# Shaping a minibinder against a bacterial transpeptidase family protein

The target is a bacterial protein of the murein L,D-transpeptidase catalytic domain family, possibly a single domain of it.

Target sequence: MSPCLADDRLDRLAAAAPALDREVLSLALQARACAARTRDVGRRLAVIDYSRPSTEVRLWVFDVPRARLLHAEHVAHGRGSGGNRPTVFSDVEGSYQSSLGLFAMAETYTGQNGYSLRMDGLEPGVNGRARERLIVMHGADYVDPAQARRQGRLGRSWGCPAVRTAVARAVIDDLKDGQLLFAYADDPAWRRDSSLLRCPAR

Starting binder, 82 residues: NRNRRLTRRERERPIRALRRWRRLLRRKGRLTPEMDAVFRLLFRFLRAGTITVRGYHRILTPNQEYFEQVPDDDIPEEIFRV

The target's site consists mostly of loops, which carry E93, Y96, Q112, N113, H138, R153, R156 and W158, with R79 and R133 on helices and Y109 on a strand. The binder meets it mainly through its third helix and the loop that follows.

All structures and outcomes here are computed, so read every binding effect as a prediction. Each round makes substitutions in the parent, the best binder so far. R79 and all residues numbered above 82 belong to the target; the rest belong to the binder.

## Round 1: E to Y at position 65, Q to H at position 69

Problem: How should this variant rank against the parent in predicted binding?

Solution: Below it. On helix 3, E65 hydrogen-bonds to target Y109, whereas tyrosine lies against L134, V136 and C160. In the loop, Q69 hydrogen-bonds to N113 and the G139 backbone, whereas histidine only grazes N113. Either loss could be responsible.

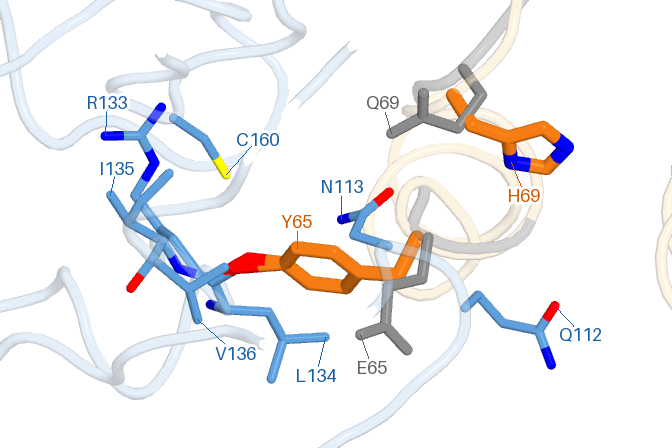
E to Y at position 65 and Q to H at position 69 near target N113, L134 and V136, with old side chains gray, new ones orange and target residues blue. The close-ups each come from a single predicted structure, whose polar contacts are dashed; a bond that most other predictions lack is treated as absent in the text.

## Round 2: Q to N at position 69

Problem: Is predicted binding lower or higher after this substitution?

Solution: Lower. Glutamine reaches target N113, G139 and A140, but asparagine makes no lasting contact. It carries the same amide on a side chain one carbon shorter, so reach probably matters here.

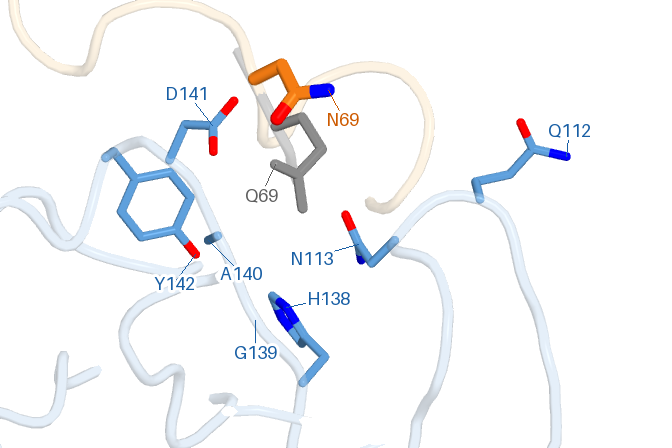
Q to N at position 69, with target N113, G139 and A140.

## Round 3: D to L at position 72

Problem: How does this substitution alter modelled recognition of the target?

Solution: Recognition worsens. In the loop, D72 forms salt bridges with target R79, R153 and R156. Leucine rests against Y142, G155 and R156, but greasy contact apparently cannot replace a negative charge among arginines.

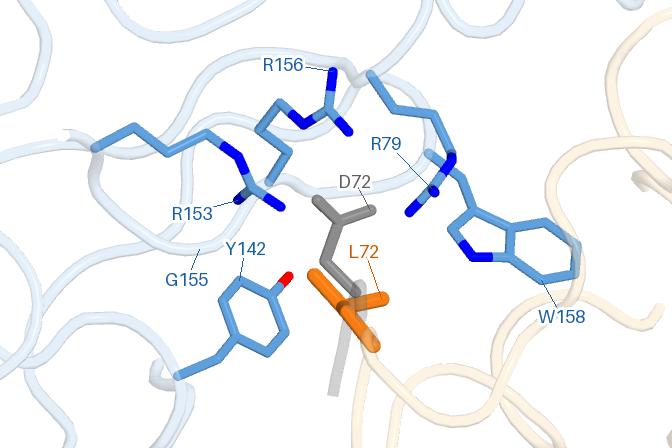
D to L at position 72, with target R79, R153 and R156.

## Round 4: F to H at position 67

Problem: Would swapping the parent for this variant improve our predicted hit?

Solution: No, it is a setback. Both rings touch target W158 from helix 3, but the smaller, more polar histidine is probably a poorer partner for tryptophan. Nearby, Q69 also loses touch with A140.

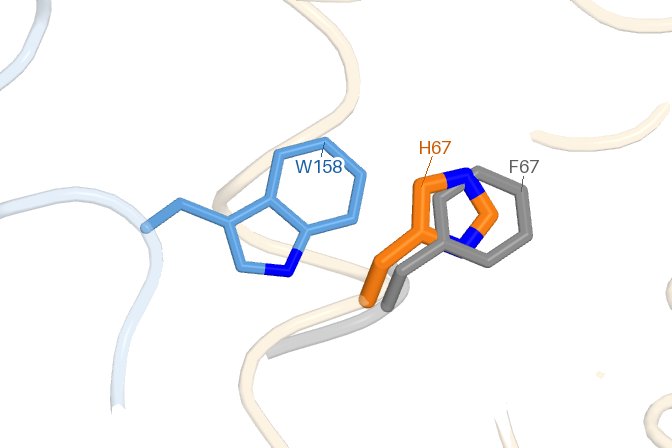
F to H at position 67, with target W158.

## Round 5: E to Q at position 65, E to D at position 68

Problem: Where does this variant rank in predicted binding?

Solution: Below the parent. Q65 gives up target Y109 and Q112. The shorter D68, in the loop, still touches N113 but loses glutamate's packing and backbone hydrogen bond with W158. The two effects cannot be separated.

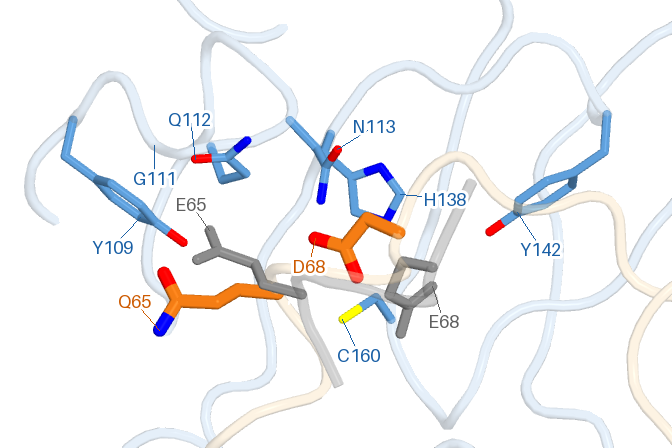
E to Q at position 65 and E to D at position 68, with target Y109, Q112 and N113.

## Round 6: Q to I at position 64

Problem: Does this substitution lower or raise predicted binding?

Solution: It raises it. On helix 3, isoleucine trades glutamine's hydrogen bond to the target L134 backbone for packing against L134, while keeping W158. T61 also gains a hydrogen bond to E93, and E68 touches H138. The benefit may come from nonpolar fit or from these neighbouring adjustments. This variant becomes the parent.

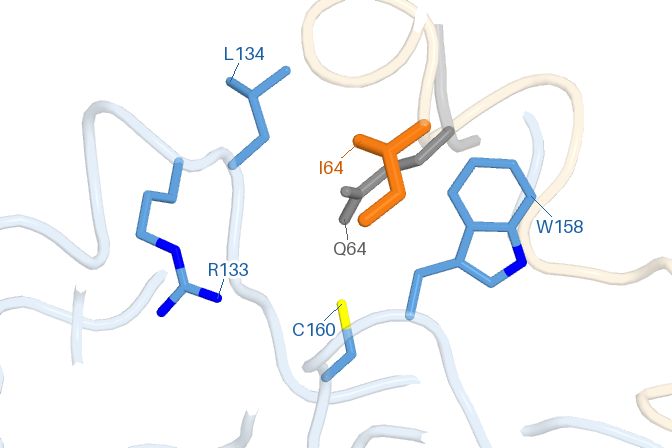
Q to I at position 64, with target L134 and W158.

## Round 7: P to L at position 62, Y to S at position 66, E to H at position 68

Problem: What happens to modelled recognition with these substitutions?

Solution: It improves. Where tyrosine leans on target Q112, S66 hydrogen-bonds to it, and its backbone bonds to N113. H68 keeps N113 and H138 but sheds glutamate's hydrogen bonds. Position 62 remains peripheral, though removing proline may steady helix 3. No single substitution can be credited, and all three carry forward.

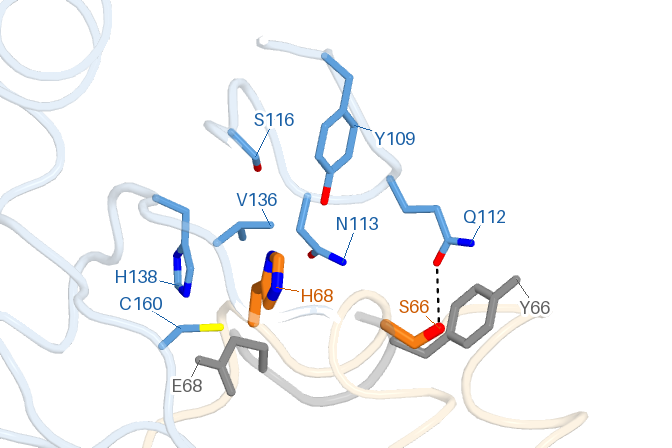
E to H at position 68 and Y to S at position 66, with target Q112, N113 and H138.

## Round 8: P to L at position 14, I to Q at position 64

Problem: Would adopting this variant improve our predicted hit?

Solution: Yes, and it becomes the parent. Position 14, on helix 1, has no stable target contact with either residue. The restored Q64 keeps W158 and now hydrogen-bonds to the R133 backbone, while R58 gains a bond to the E132 backbone. Glutamine may suit this new setting, or leucine may stabilise helix 1; the pair leaves that open.

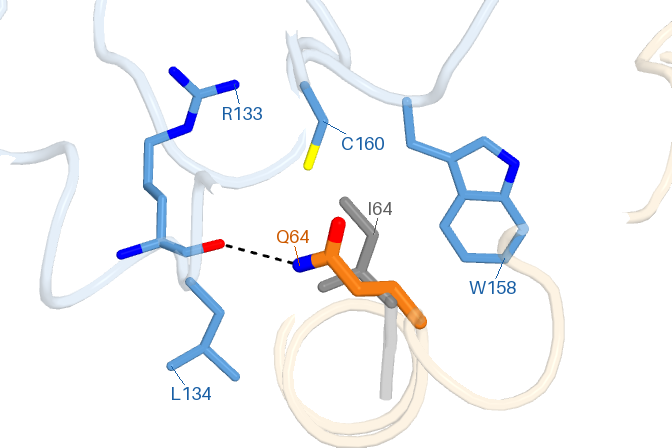
I to Q at position 64, with target R133, L134 and W158.

## Round 9: E to D at position 65

Problem: How should this variant rank in predicted binding?

Solution: About level with the parent, which stays. Aspartate loses glutamate's contacts with target Y109, G111 and Q112, keeping only the backbone hydrogen bond to N113. Those side-chain contacts seem dispensable here, though the retained charge may matter.

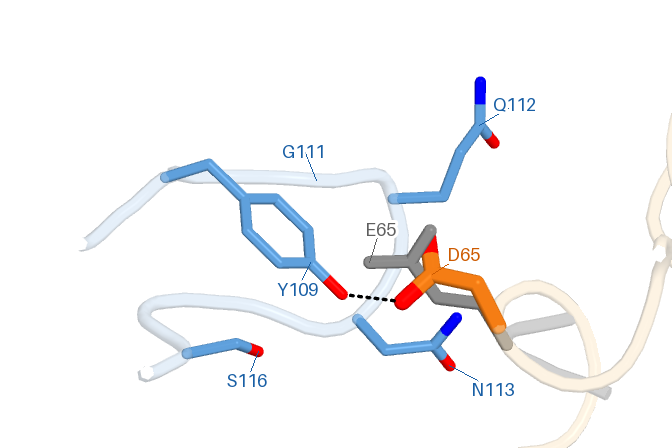
E to D at position 65, with target Y109, Q112 and N113.

## Round 10: F to W at position 80

Problem: Is predicted binding lower or higher after this substitution?

Solution: Neither; it is essentially the same, and the parent stays. Near the binder's end, both rings rest against target R79, Y96 and W158. The larger ring seems tolerated, and a regained salt bridge between E77 and R79 brings no clear advantage.

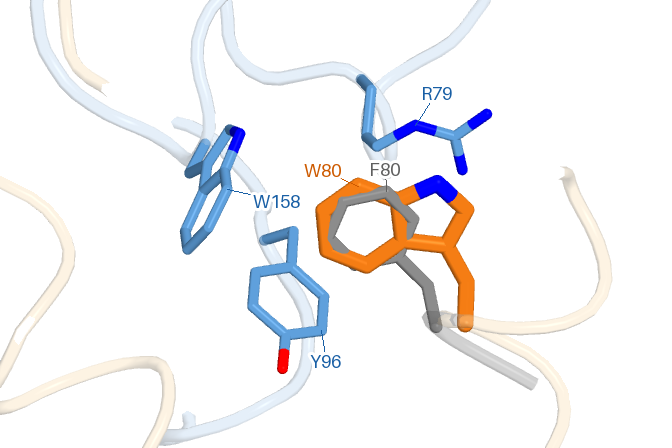
F to W at position 80, with target R79, Y96 and W158.

## Round 11: R to Y at position 2, L to Y at position 62, D to S at position 72

Problem: How do these substitutions alter modelled recognition?

Solution: Recognition worsens. Y2, near the binder's start, gains a hydrogen bond to the target E93 backbone, and Y62 stays marginal. S72 bonds to the R156 backbone but forfeits aspartate's salt bridges. That loss is a likely cause, consistent with round 3, though not isolated here.

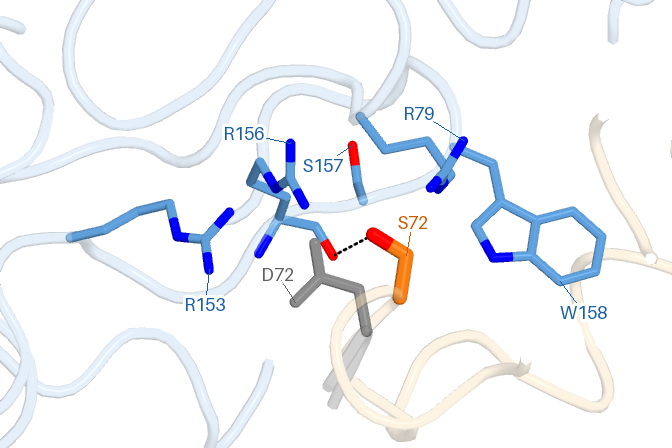
D to S at position 72, with target R79, R153 and R156.

## Round 12: E to F at position 65, V to A at position 70, F to Y at position 80

Problem: Would trading the parent for this variant improve our predicted hit?

Solution: No, it is a step back. F65 leaves target Y109 and Q112 for V136 and C160, much as tyrosine does. A70 loses a faint touch on Y142, and Y80 loses W158. Q69 also lets go of G139 and A140, so several causes are plausible.

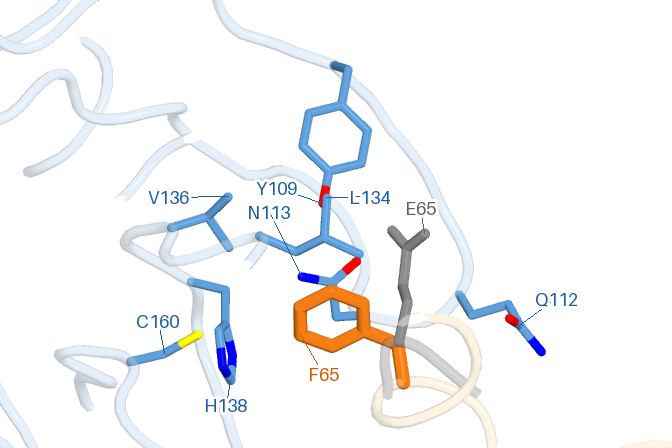
E to F at position 65, with target Y109, V136 and C160.

## Round 13: L to E at position 60, H to Q at position 68

Problem: Where does this variant rank in predicted binding?

Solution: Far below the parent. L60, on helix 3, normally lies against target W158, and H68 against N113 and H138. The variant cannot be placed reliably, so its contacts are unknown. A charge beside the tryptophan is a plausible but unproven cause.

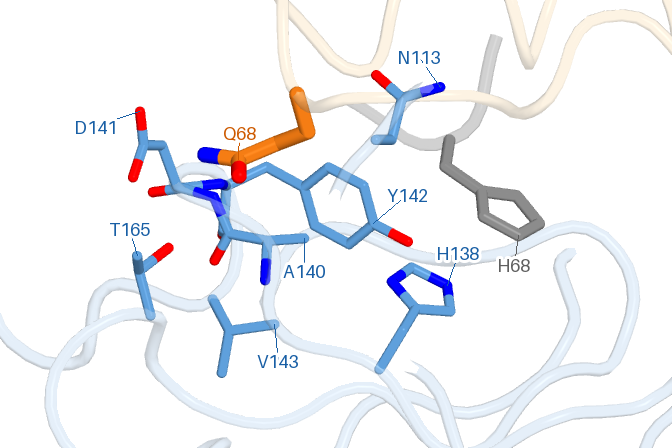
H to Q at position 68 near target N113 and H138, with the variant laid onto the parent's pose.

## Round 14: H to L at position 57, L to S at position 60, F to V at position 80

Problem: Do these substitutions lower or raise predicted binding?

Solution: They lower it greatly. On helix 3, L57 keeps target G94 but loses histidine's packing and hydrogen bond with Y96. The smaller S60 and V80 both lose W158. Together they probably leave these aromatic residues poorly covered.

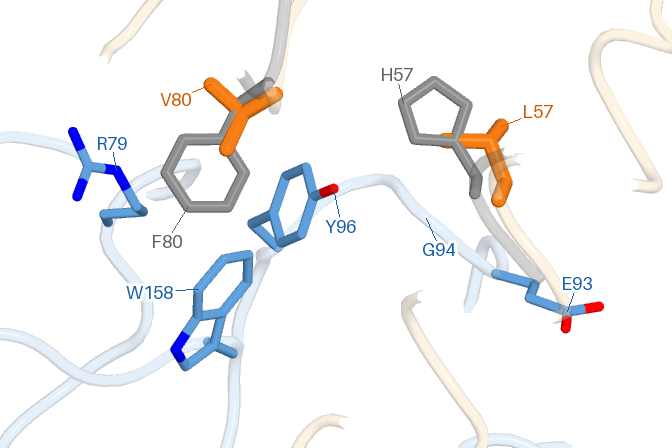
F to V at position 80 and H to L at position 57, with target G94, Y96 and W158.

## Round 15: Q to F at position 64

Problem: How does this substitution change modelled recognition?

Solution: Recognition worsens. Phenylalanine touches target W158 and C160 but cannot make glutamine's hydrogen bond to R133. R58 and T61 lose contacts too. Since isoleucine helps in round 6, the ring's bulk is a likelier problem than its nonpolar character.

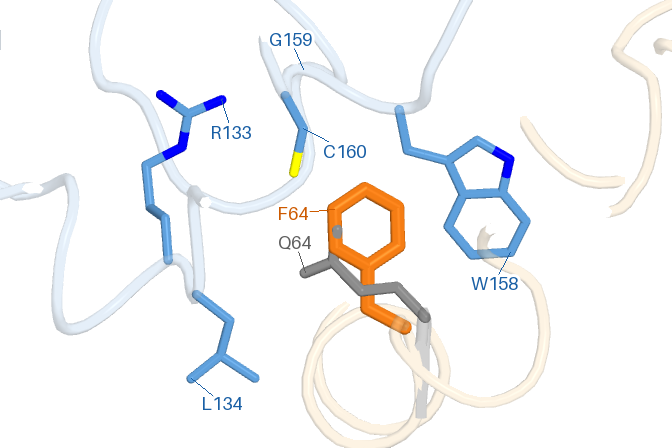
Q to F at position 64, with target R133, W158 and C160.

## Round 16: F to K at position 67, P to L at position 71

Problem: Would switching to this variant improve our predicted hit?

Solution: No, it is a large setback. Lysine loses phenylalanine's contact with target W158 and finds no stable replacement. In the loop, position 71 goes from brushing Y142 to brushing Q147. Losing the ring fits round 4, although removing proline may also loosen the loop.

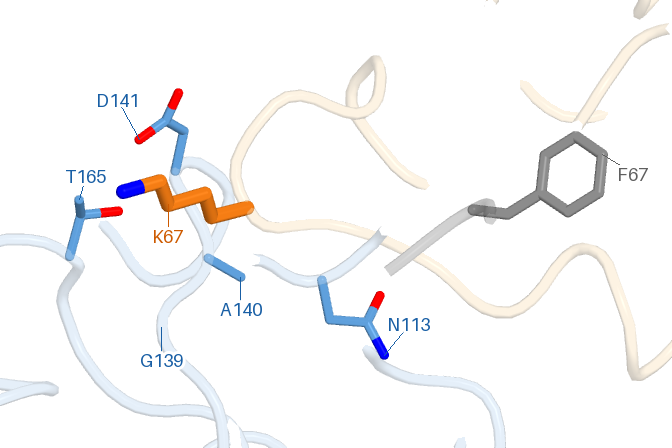
F to K at position 67 near target N113, G139 and A140, with the parent laid onto the variant's pose.

## What this target wants from a binder

The best design comes from round 8 and is predicted to bind far better than the start, with a confidently modelled interface. It carries L14, L62, S66 and H68, with position 64 back at glutamine.

Final sequence: NRNRRLTRRERERLIRALRRWRRLLRRKGRLTPEMDAVFRLLFRFLRAGTITVRGYHRILTLNQESFHQVPDDDIPEEIFRV

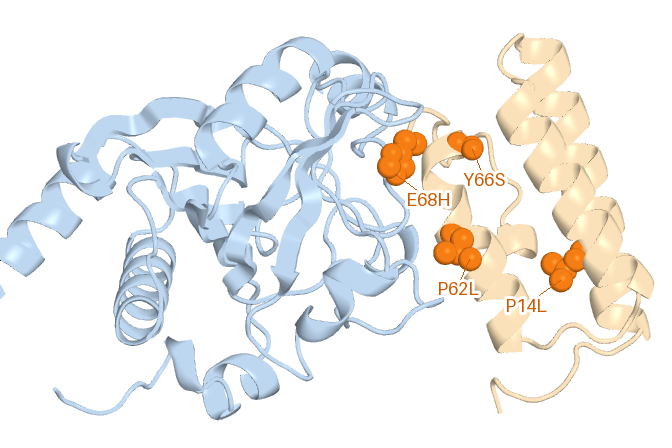
The final complex, with the target pale blue, the binder pale orange and side chains that differ from the start as orange spheres.

The predictions favor nonpolar cover for target W158, supplied by binder W21, L60, F67, I75 and F80, with tryptophan also acceptable at 80. They favor aspartate at 72 among the target's arginines, and glutamine's reach at 69. Position 64 can take glutamine or isoleucine, depending on context, and position 65 either acidic residue. H57 against Y96, S66 against Q112 and H68 against H138 appear worth keeping, though none is tested alone.

The predictions argue against removing the charge at 72, shortening 69, or placing phenylalanine at 64 or histidine at 67. Aromatic rings at 65, polar residues at 60 and lysine at 67 also look unfavorable, but that evidence comes only from combined substitutions.